# A Minibinder for a Corynebacterium DUF4259 Protein

The surface that the binder covered on its target, a DUF4259 domain-containing protein from Corynebacterium, was formed by helices and their connecting loops. Aspartates and glutamates lay across it, interspersed with nonpolar side chains.

Target sequence: MSIWDTEIFGSDSVIELFDEVQDLDSQDRVGALIDAGRIGVDSENSDEKACALAAAVIIAIWNGAPFSGGDIVEDYSFIREGISEAHGSEEDALAIASEVFDSLLGELSESDQAALENCVEAVE

Starting binder, 79 residues: PSEEELVREAKEKMRKIIERSGAEEDPEIRKLLEELEKAKTPEEVERVVEKHVRNLEPRPTATKVALRQEAKKLKREAQ

In silico complex, binder last:
Amino acid sequence: MSIWDTEIFGSDSVIELFDEVQDLDSQDRVGALIDAGRIGVDSENSDEKACALAAAVIIAIWNGAPFSGGDIVEDYSFIREGISEAHGSEEDALAIASEVFDSLLGELSESDQAALENCVEAVE
Amino acid sequence: PSEEELVREAKEKMRKIIERSGAEEDPEIRKLLEELEKAKTPEEVERVVEKHVRNLEPRPTATKVALRQEAKKLKREAQ
């Protein structure tokens, strides 16, 4: 069981988002992740915040952040796509991911903040 | 907080979701917003959301998920 299966991607709300994103064509997935970030970055709703953080982490992984995949990747292979799948939205995706981390990372435990440090670097 | 206040707050949050995701240009979302203004109970809000989000494929996916999440939260808080 990886940190990705339990800490970042494990909540019911994030899985609900992932189910919908998986059904999209790849060209539409980056837009969904950007929108999830925009919805959650200033939200008071913990589900929206969790979805925004998950989206930011995926964008970071797409841009080269290391991760130790777990069972989640078997069900949601889009997590391993590259940033080139952003189809011209790379700057927007990286910008919202960075903003989400700036706004929400401090709400996580110190352990989770440390685990995401490479993701934060990948979108700076 | 009263049921009326919870409903009002949920509508405001739903409007912000739609604005932040840029979904206000979608004709189905515009119909949702019009009907949402008339909803007075948590059950009515949920029905409006479900009625319109099922027709939103394939965009805007994140908006659909977030609106459903807010409707679930409203019903939970109103119990």
């Amino acid at each position: 069981m990886s940190i990705w299966d339990t800490e970042i991607f494990g909540s019911d709300s994030v899985i609900e988002l992932f189910d919908e994103v998986q059904d999209l064509d790849s060209q539409d997935r980056v837009g969904a992740l950007i929108d999830a970030g925009r919805i959650g970055v200033d939200s008071e709703n913990s589900d929206e915040k969790a979805c925004a953080l998950a989206a930011a982490v995926i964008i970071a992984i797409w841009n080269g952040a290391p991760f130790s995949g777990g069972d989640i990747v078997e069900d949601y292979s889009f997590i391993r796509e590259g940033i080139s799948e952003a189809h011209g939205s790379e700057e927007d995706a990286l910008a919202i991911a960075s903003e989400v981390f700036d706004s929400l990372l401090g709400e996580l435990s110190e352990s989770d903040q440390a685990a995401l440090e490479n993701c934060v670097e990948a979108v700076e | 907080p009263s049921e009326e206040e919870l409903v009002r707050e949920a509508k405001e949050k739903m409007r912000k979701i739609i604005e932040r995701s840029g979904a206000e240009e979608d004709p189905e979302i515009r119909k949702l917003l019009e009907e949402l203004e008339k909803a007075k109970t948590p059950e009515e809000v949920e029905r409006v959301v479900e009625k319109h989000v099922r027709n939103l494929e394939p965009r805007p996916t994140a908006t659909k998920v977030a609106l459903r999440q807010e409707a679930k939260k409203l019903k939970r808080e109103a119990q």

All structures and binding effects here were computed rather than measured, and may be mistaken. Each mutant was compared with its parent, the best design up to that point, and every mutation was in the binder.

At the start, binder helix 1 lay against target D35, R38, I39, D42 and E48. Helix 4 ran from target E20 and L24, past A36 and I39, to N45, D47 and E48.

## The two contact helices

The helix 4 mutant T63K/K72S was predicted to bind much more weakly. In the parent, T63 had grazed target I39, and K72 had formed a salt bridge with target E16. The mutant could not be placed reliably, so crowding by the new lysine could not be distinguished from loss of the charge pair.

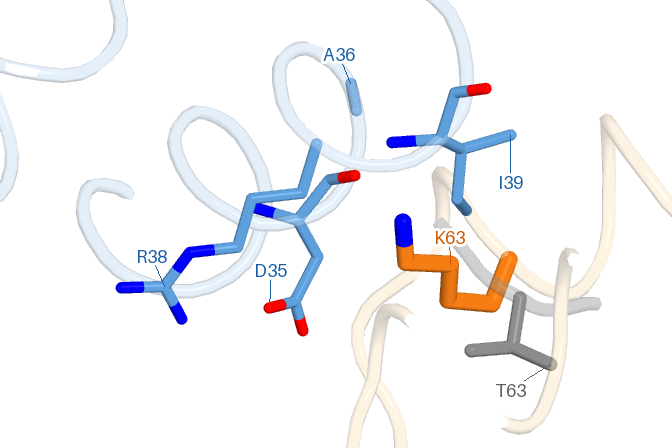
T63K laid onto the parent's pose, with the old side chain gray, the new one orange and target D35, A36, R38 and I39 blue. Each close-up shows one of several predicted models, with close polar atoms joined by dashes; the text goes by what most predictions agree on, which may be fewer bonds.

Combining V65A with Q69R also gave much weaker predicted binding. V65 had rested against target E16, L17 and E20, and Q69 against target D47. Alanine would cover less surface than valine, but no dependable complex emerged, and this mutant did not separate the two changes.

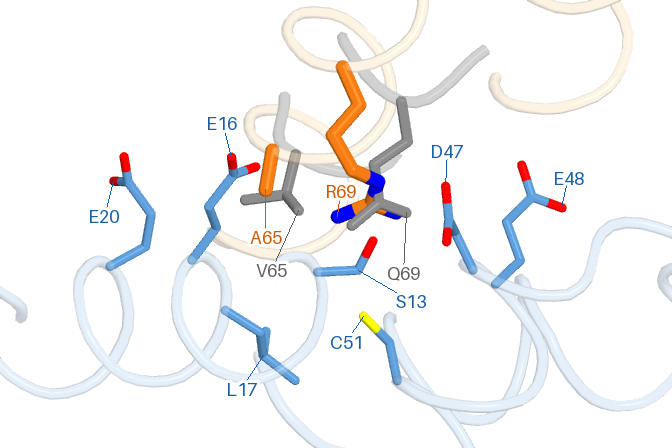
V65A and Q69R near target E16, L17, E20 and D47.

On helix 1, R20E was predicted to bind more weakly. The arginine had lain along target R38, I39 and D42, pairing with the charge of D42. Glutamate would probably repel that aspartate, although the mutant's position was uncertain.

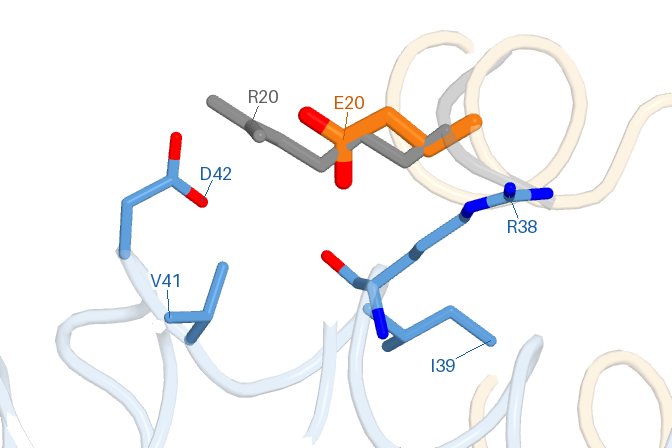
R20E beside target R38, I39 and D42.

## Helix 4 along target E16 and E48

With E70R, the binder was predicted to bind more tightly. E70 had hydrogen-bonded to target N45, but it also pressed a negative charge against target E48. Arginine stayed in contact with N45 and formed salt bridges to target E44 and E48, apparently turning repulsion into attraction. Binder Q69 also settled against target S13. This mutant became the parent.

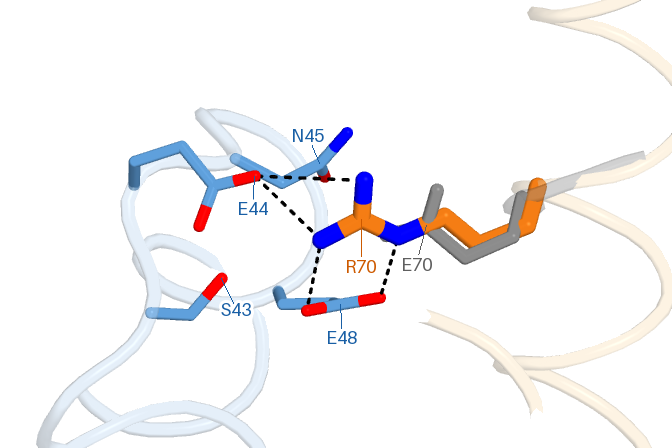
E70R among target S43, E44, N45 and E48.

Q69K was predicted to bind much more weakly. Glutamine had touched target S13 and hydrogen-bonded to its backbone. Lysine still touched S13 but traded the hydrogen bond for a salt bridge to target E16. Meanwhile, binder T61 lost target L24, and V65 lost target L17 and E20. The new charge pair may not have repaid these losses.

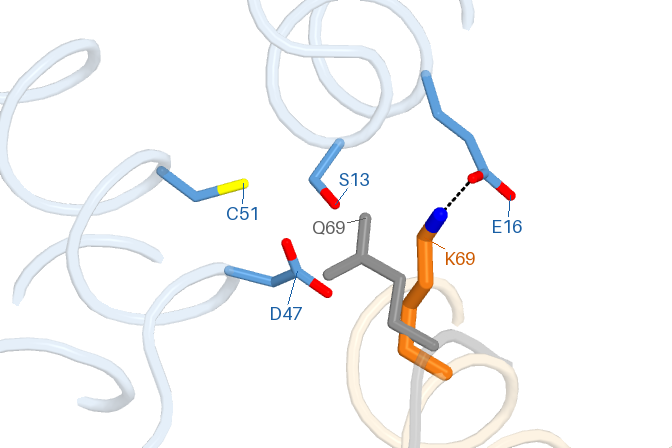
Q69K near target S13, E16 and D47.

The V65N/A66Y mutant was expected to bind far more weakly. It put a polar amide where valine had met target E16, L17 and E20, and a large ring where alanine had fitted against target I39. Either could have disturbed the packing, and there was no trustworthy structure to decide between them.

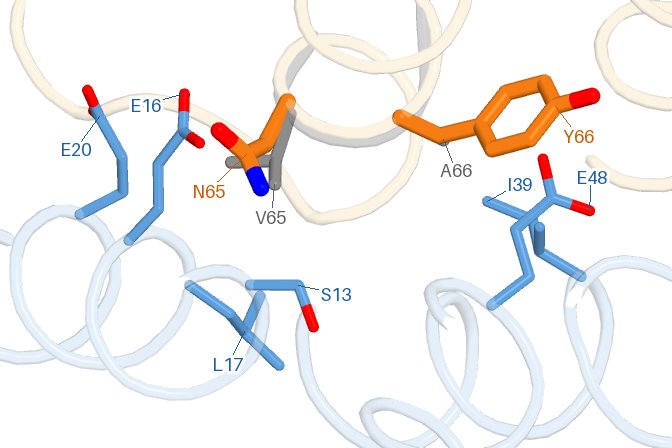
V65N and A66Y laid onto the parent's pose near target L17, E20 and I39.

Q69R, this time alone, was predicted to bind more tightly. Arginine gave up the hydrogen bond to target S13 but still lay against that residue, and it formed salt bridges to target E16 and D47. Lysine had not engaged D47, which suggested that arginine's longer reach and broad guanidinium group mattered more than charge alone. The gain came although binder T61, V65 and R68 lost their respective contacts with target L24, L17 and E20. Q69R was carried forward with E70R.

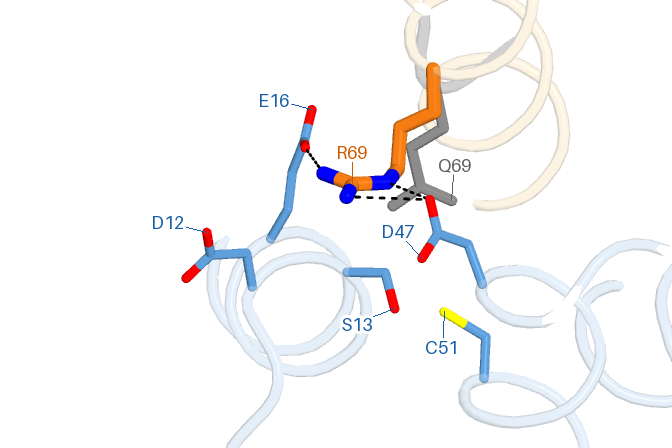
Q69R with target S13, E16 and D47.

## Around target D35, D42 and D47

In the loop before helix 4, R59K led to much weaker predicted binding. R59 had formed a salt bridge with target D35. Lysine preserved the charge, and without a reliable model of the mutant complex, the contacts did not explain so large an effect.

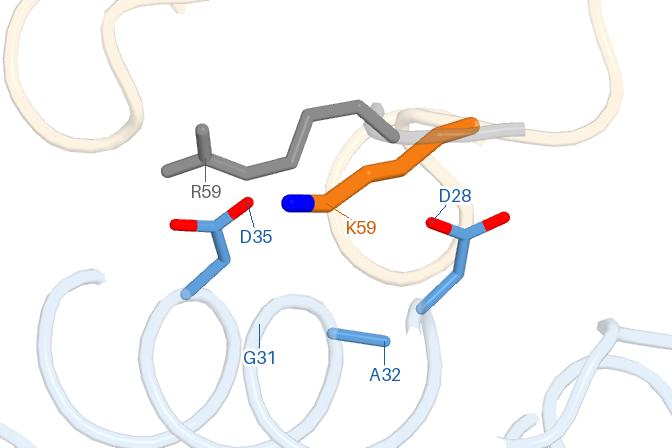
R59K near target D28, G31, A32 and D35.

Repeated in the current parent, R20E was predicted to bind far more weakly. Arginine had again covered target R38 and I39 and paired with D42. The mutant's placement was unresolved, but lost packing and charge repulsion remained plausible causes.

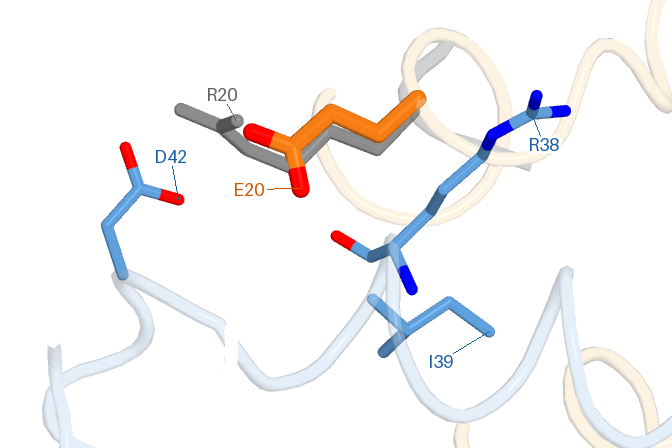
R20E laid onto the parent's pose beside target R38, I39 and D42.

Farther along helix 4, K73E weakened predicted binding. Lysine had only brushed target N45. Glutamate hydrogen-bonded to it but brought a negative charge close to target D47, a repulsion that probably outweighed the new bond.

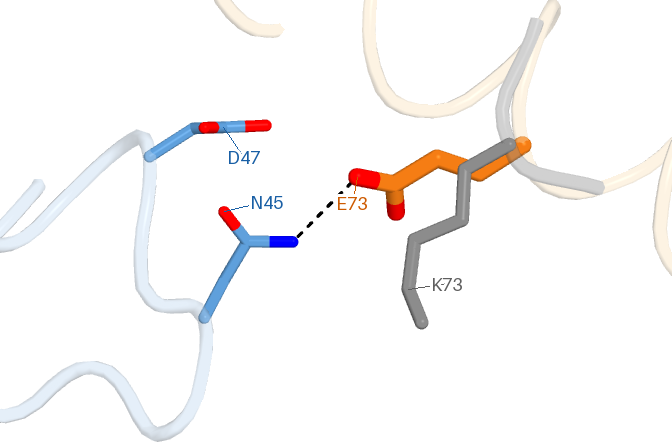
K73E next to target N45 and D47.

The R69Q/R70K mutant was predicted to bind much more weakly. The arginines had bridged to target E16, D47, E44 and E48, and without them the binder shifted. Q69 moved to target L24, G31, A32 and D35, while K70 found no lasting partner. On helix 1, K13 and R20 lost their salt bridges to target E44 and D42. The arginine pair therefore seemed to help hold the whole binder in position.

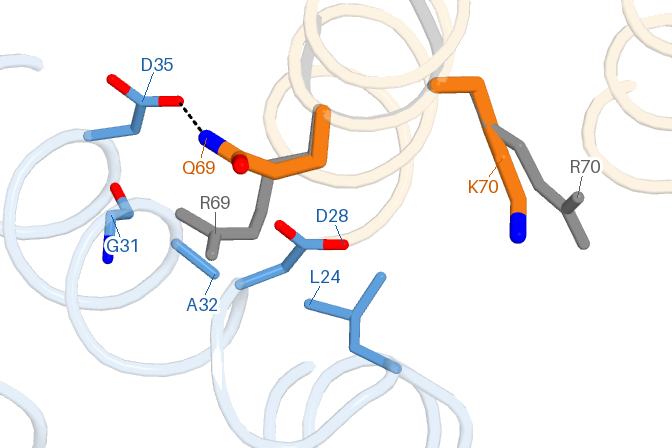
R69Q and R70K, with the parent laid onto the new pose, near target L24, G31, A32 and D35.

## The patch around target I39

Together, R20S and A62Y made predicted binding far weaker. Serine removed the long side chain that had reached target R38, I39 and D42, while tyrosine added bulk where A62 had sat against target D35 and A36. No convincing arrangement was found, and either mutation could have been responsible.

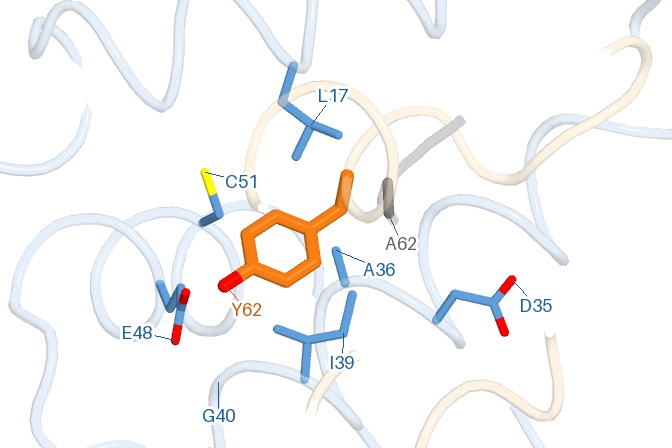
A62Y laid onto the parent's pose among target L17, D35, A36 and I39.

A66R was also predicted to bind much more weakly. Alanine's methyl group had rested on target I39. The mutant's geometry was uncertain, but arginine probably lacked room there, however well its charge suited nearby target E48.

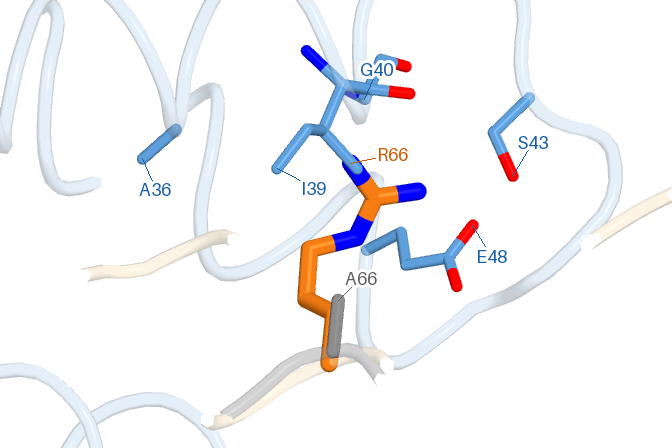
A66R laid onto the parent's pose near target A36, I39 and E48.

For R20K, the prediction was much weaker binding. Lysine kept the packing against target R38 and I39 and the salt bridge to D42, and added a hydrogen bond to the I39 backbone. Elsewhere, binder K13 and V65 lost their packing against target E44 and E20. The contacts at position 20 itself did not explain the decline.

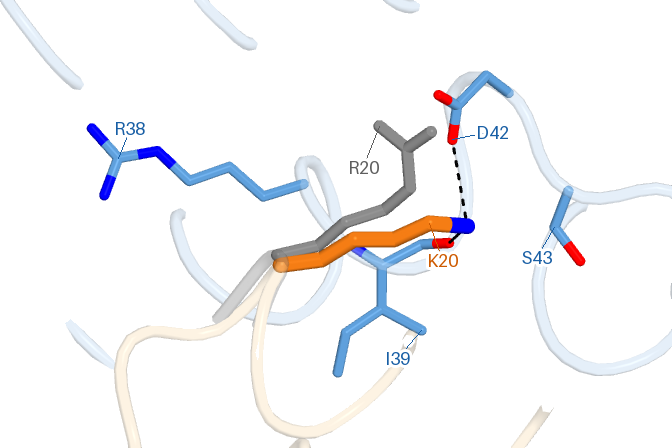
R20K beside target R38, I39, D42 and S43.

The I17Y mutant was predicted to bind far more weakly. Isoleucine had fitted against target I39 and E48. A longer, rigid aromatic side chain may have been too large for that space, though the mutant could not be positioned with confidence.

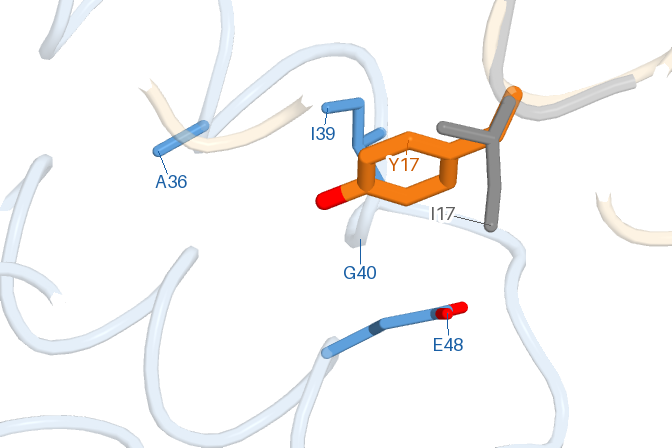
I17Y laid onto the parent's pose near target A36, I39, G40 and E48.

## The binder loop and helices near target D35

When R59K was paired with P60Y, the binder was predicted to bind much more tightly. R59's salt bridge to target D35 disappeared, and K59 only skimmed target G31, A32 and D35. P60 had made no consistent contact, and Y60 merely brushed D35. Elsewhere, binder S21 traded its packing on target D35 and I39 for a hydrogen bond to D35, and the A62 backbone also bonded to D35. R20 gained a hydrogen bond to the backbone of target D42, while R69 lost its packing on target D47.

Because R59K alone had been unfavorable in the same parent, P60Y made the difference, at least alongside K59. Replacing the constrained proline may have let the loop and the start of helix 4 settle around D35. Both mutations were kept.

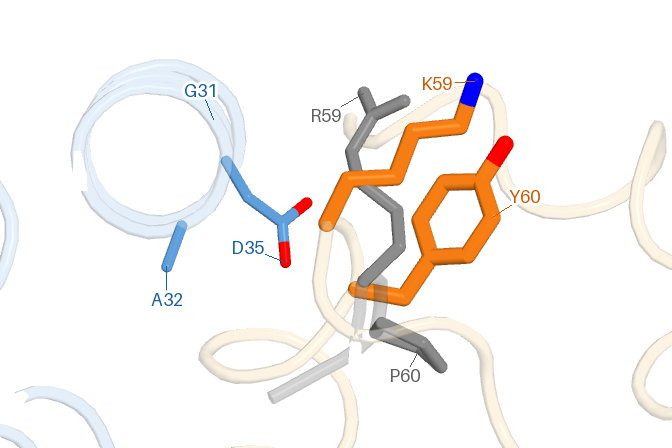
R59K and P60Y near target G31, A32 and D35.

R20P with S21N was predicted to bind more weakly than this new parent. Proline touched only target R38, where arginine had reached I39, D42 and S43, and asparagine lost serine's hydrogen bond to target D35. Binder R68 and R69 also lost salt bridges to target E20 and D47, though R69 gained other contacts. Proline may have distorted helix 1, but its effect was not isolated.

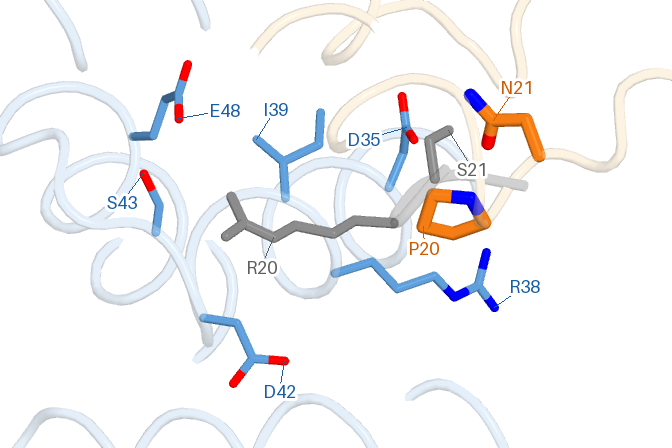
R20P and S21N beside target D35, R38, I39 and D42.

The K13E/A62L mutant was expected to bind much more weakly. K13's salt bridge to target E44 vanished, and glutamate found no stable partner. Leucine kept the backbone bond to target D35 and reached beyond A36 to target L17, I39 and C51. Despite some gains elsewhere, binder A66 lost target I39, and I17 lost target E48. The charge reversal, the added bulk or both could have caused the decline.

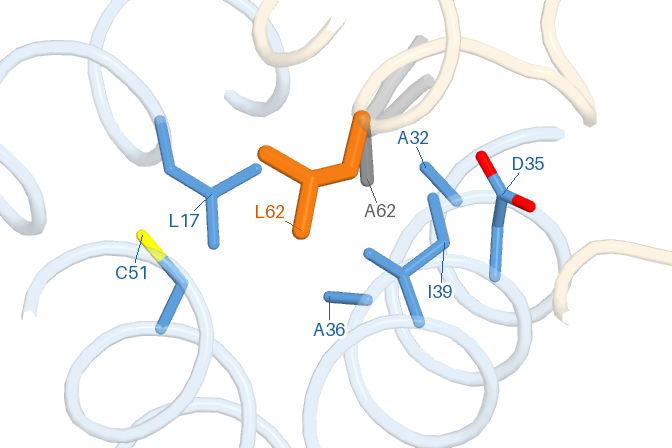
A62L among target L17, D35, A36, I39 and C51.

## The interface as a whole

The best design carried R59K, P60Y, Q69R and E70R. It was predicted to bind much more tightly than the starting binder, through a confidently modelled interface.

Final sequence: PSEEELVREAKEKMRKIIERSGAEEDPEIRKLLEELEKAKTPEEVERVVEKHVRNLEPKYTATKVALRRRAKKLKREAQ

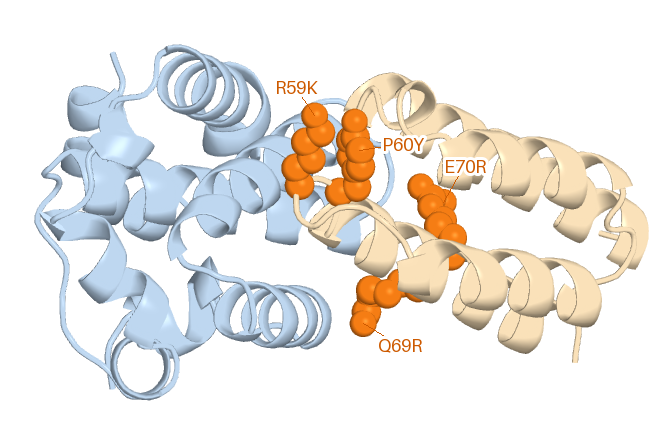
The final complex, with the target pale blue, the binder pale orange and the side chains from R59K, P60Y, Q69R and E70R as orange spheres.

The predictions favored a binder that met the target's acidic residues with well-placed positive charges: R69 for target E16 and D47, R70 for E44 and E48, K13 for E44, and K64 and R68 for E20. Arginine was preferred to lysine at binder positions 20 and 69. Compact nonpolar side chains at 17, 62, 65 and 66 supplied the central packing, much of it around target A36 and I39. Target D35 was best served by hydrogen bonds from binder S21, T63 and the A62 backbone, with tyrosine replacing proline in the neighboring loop.

The changes to avoid were acidic residues at binder positions 20, 70 and 73, bulky replacements at 17 and 66, and lysine at 59 while proline remained at 60. Enlarging A62 or replacing V65 with a smaller or polar residue also looked unfavorable, although that evidence came only from double mutants.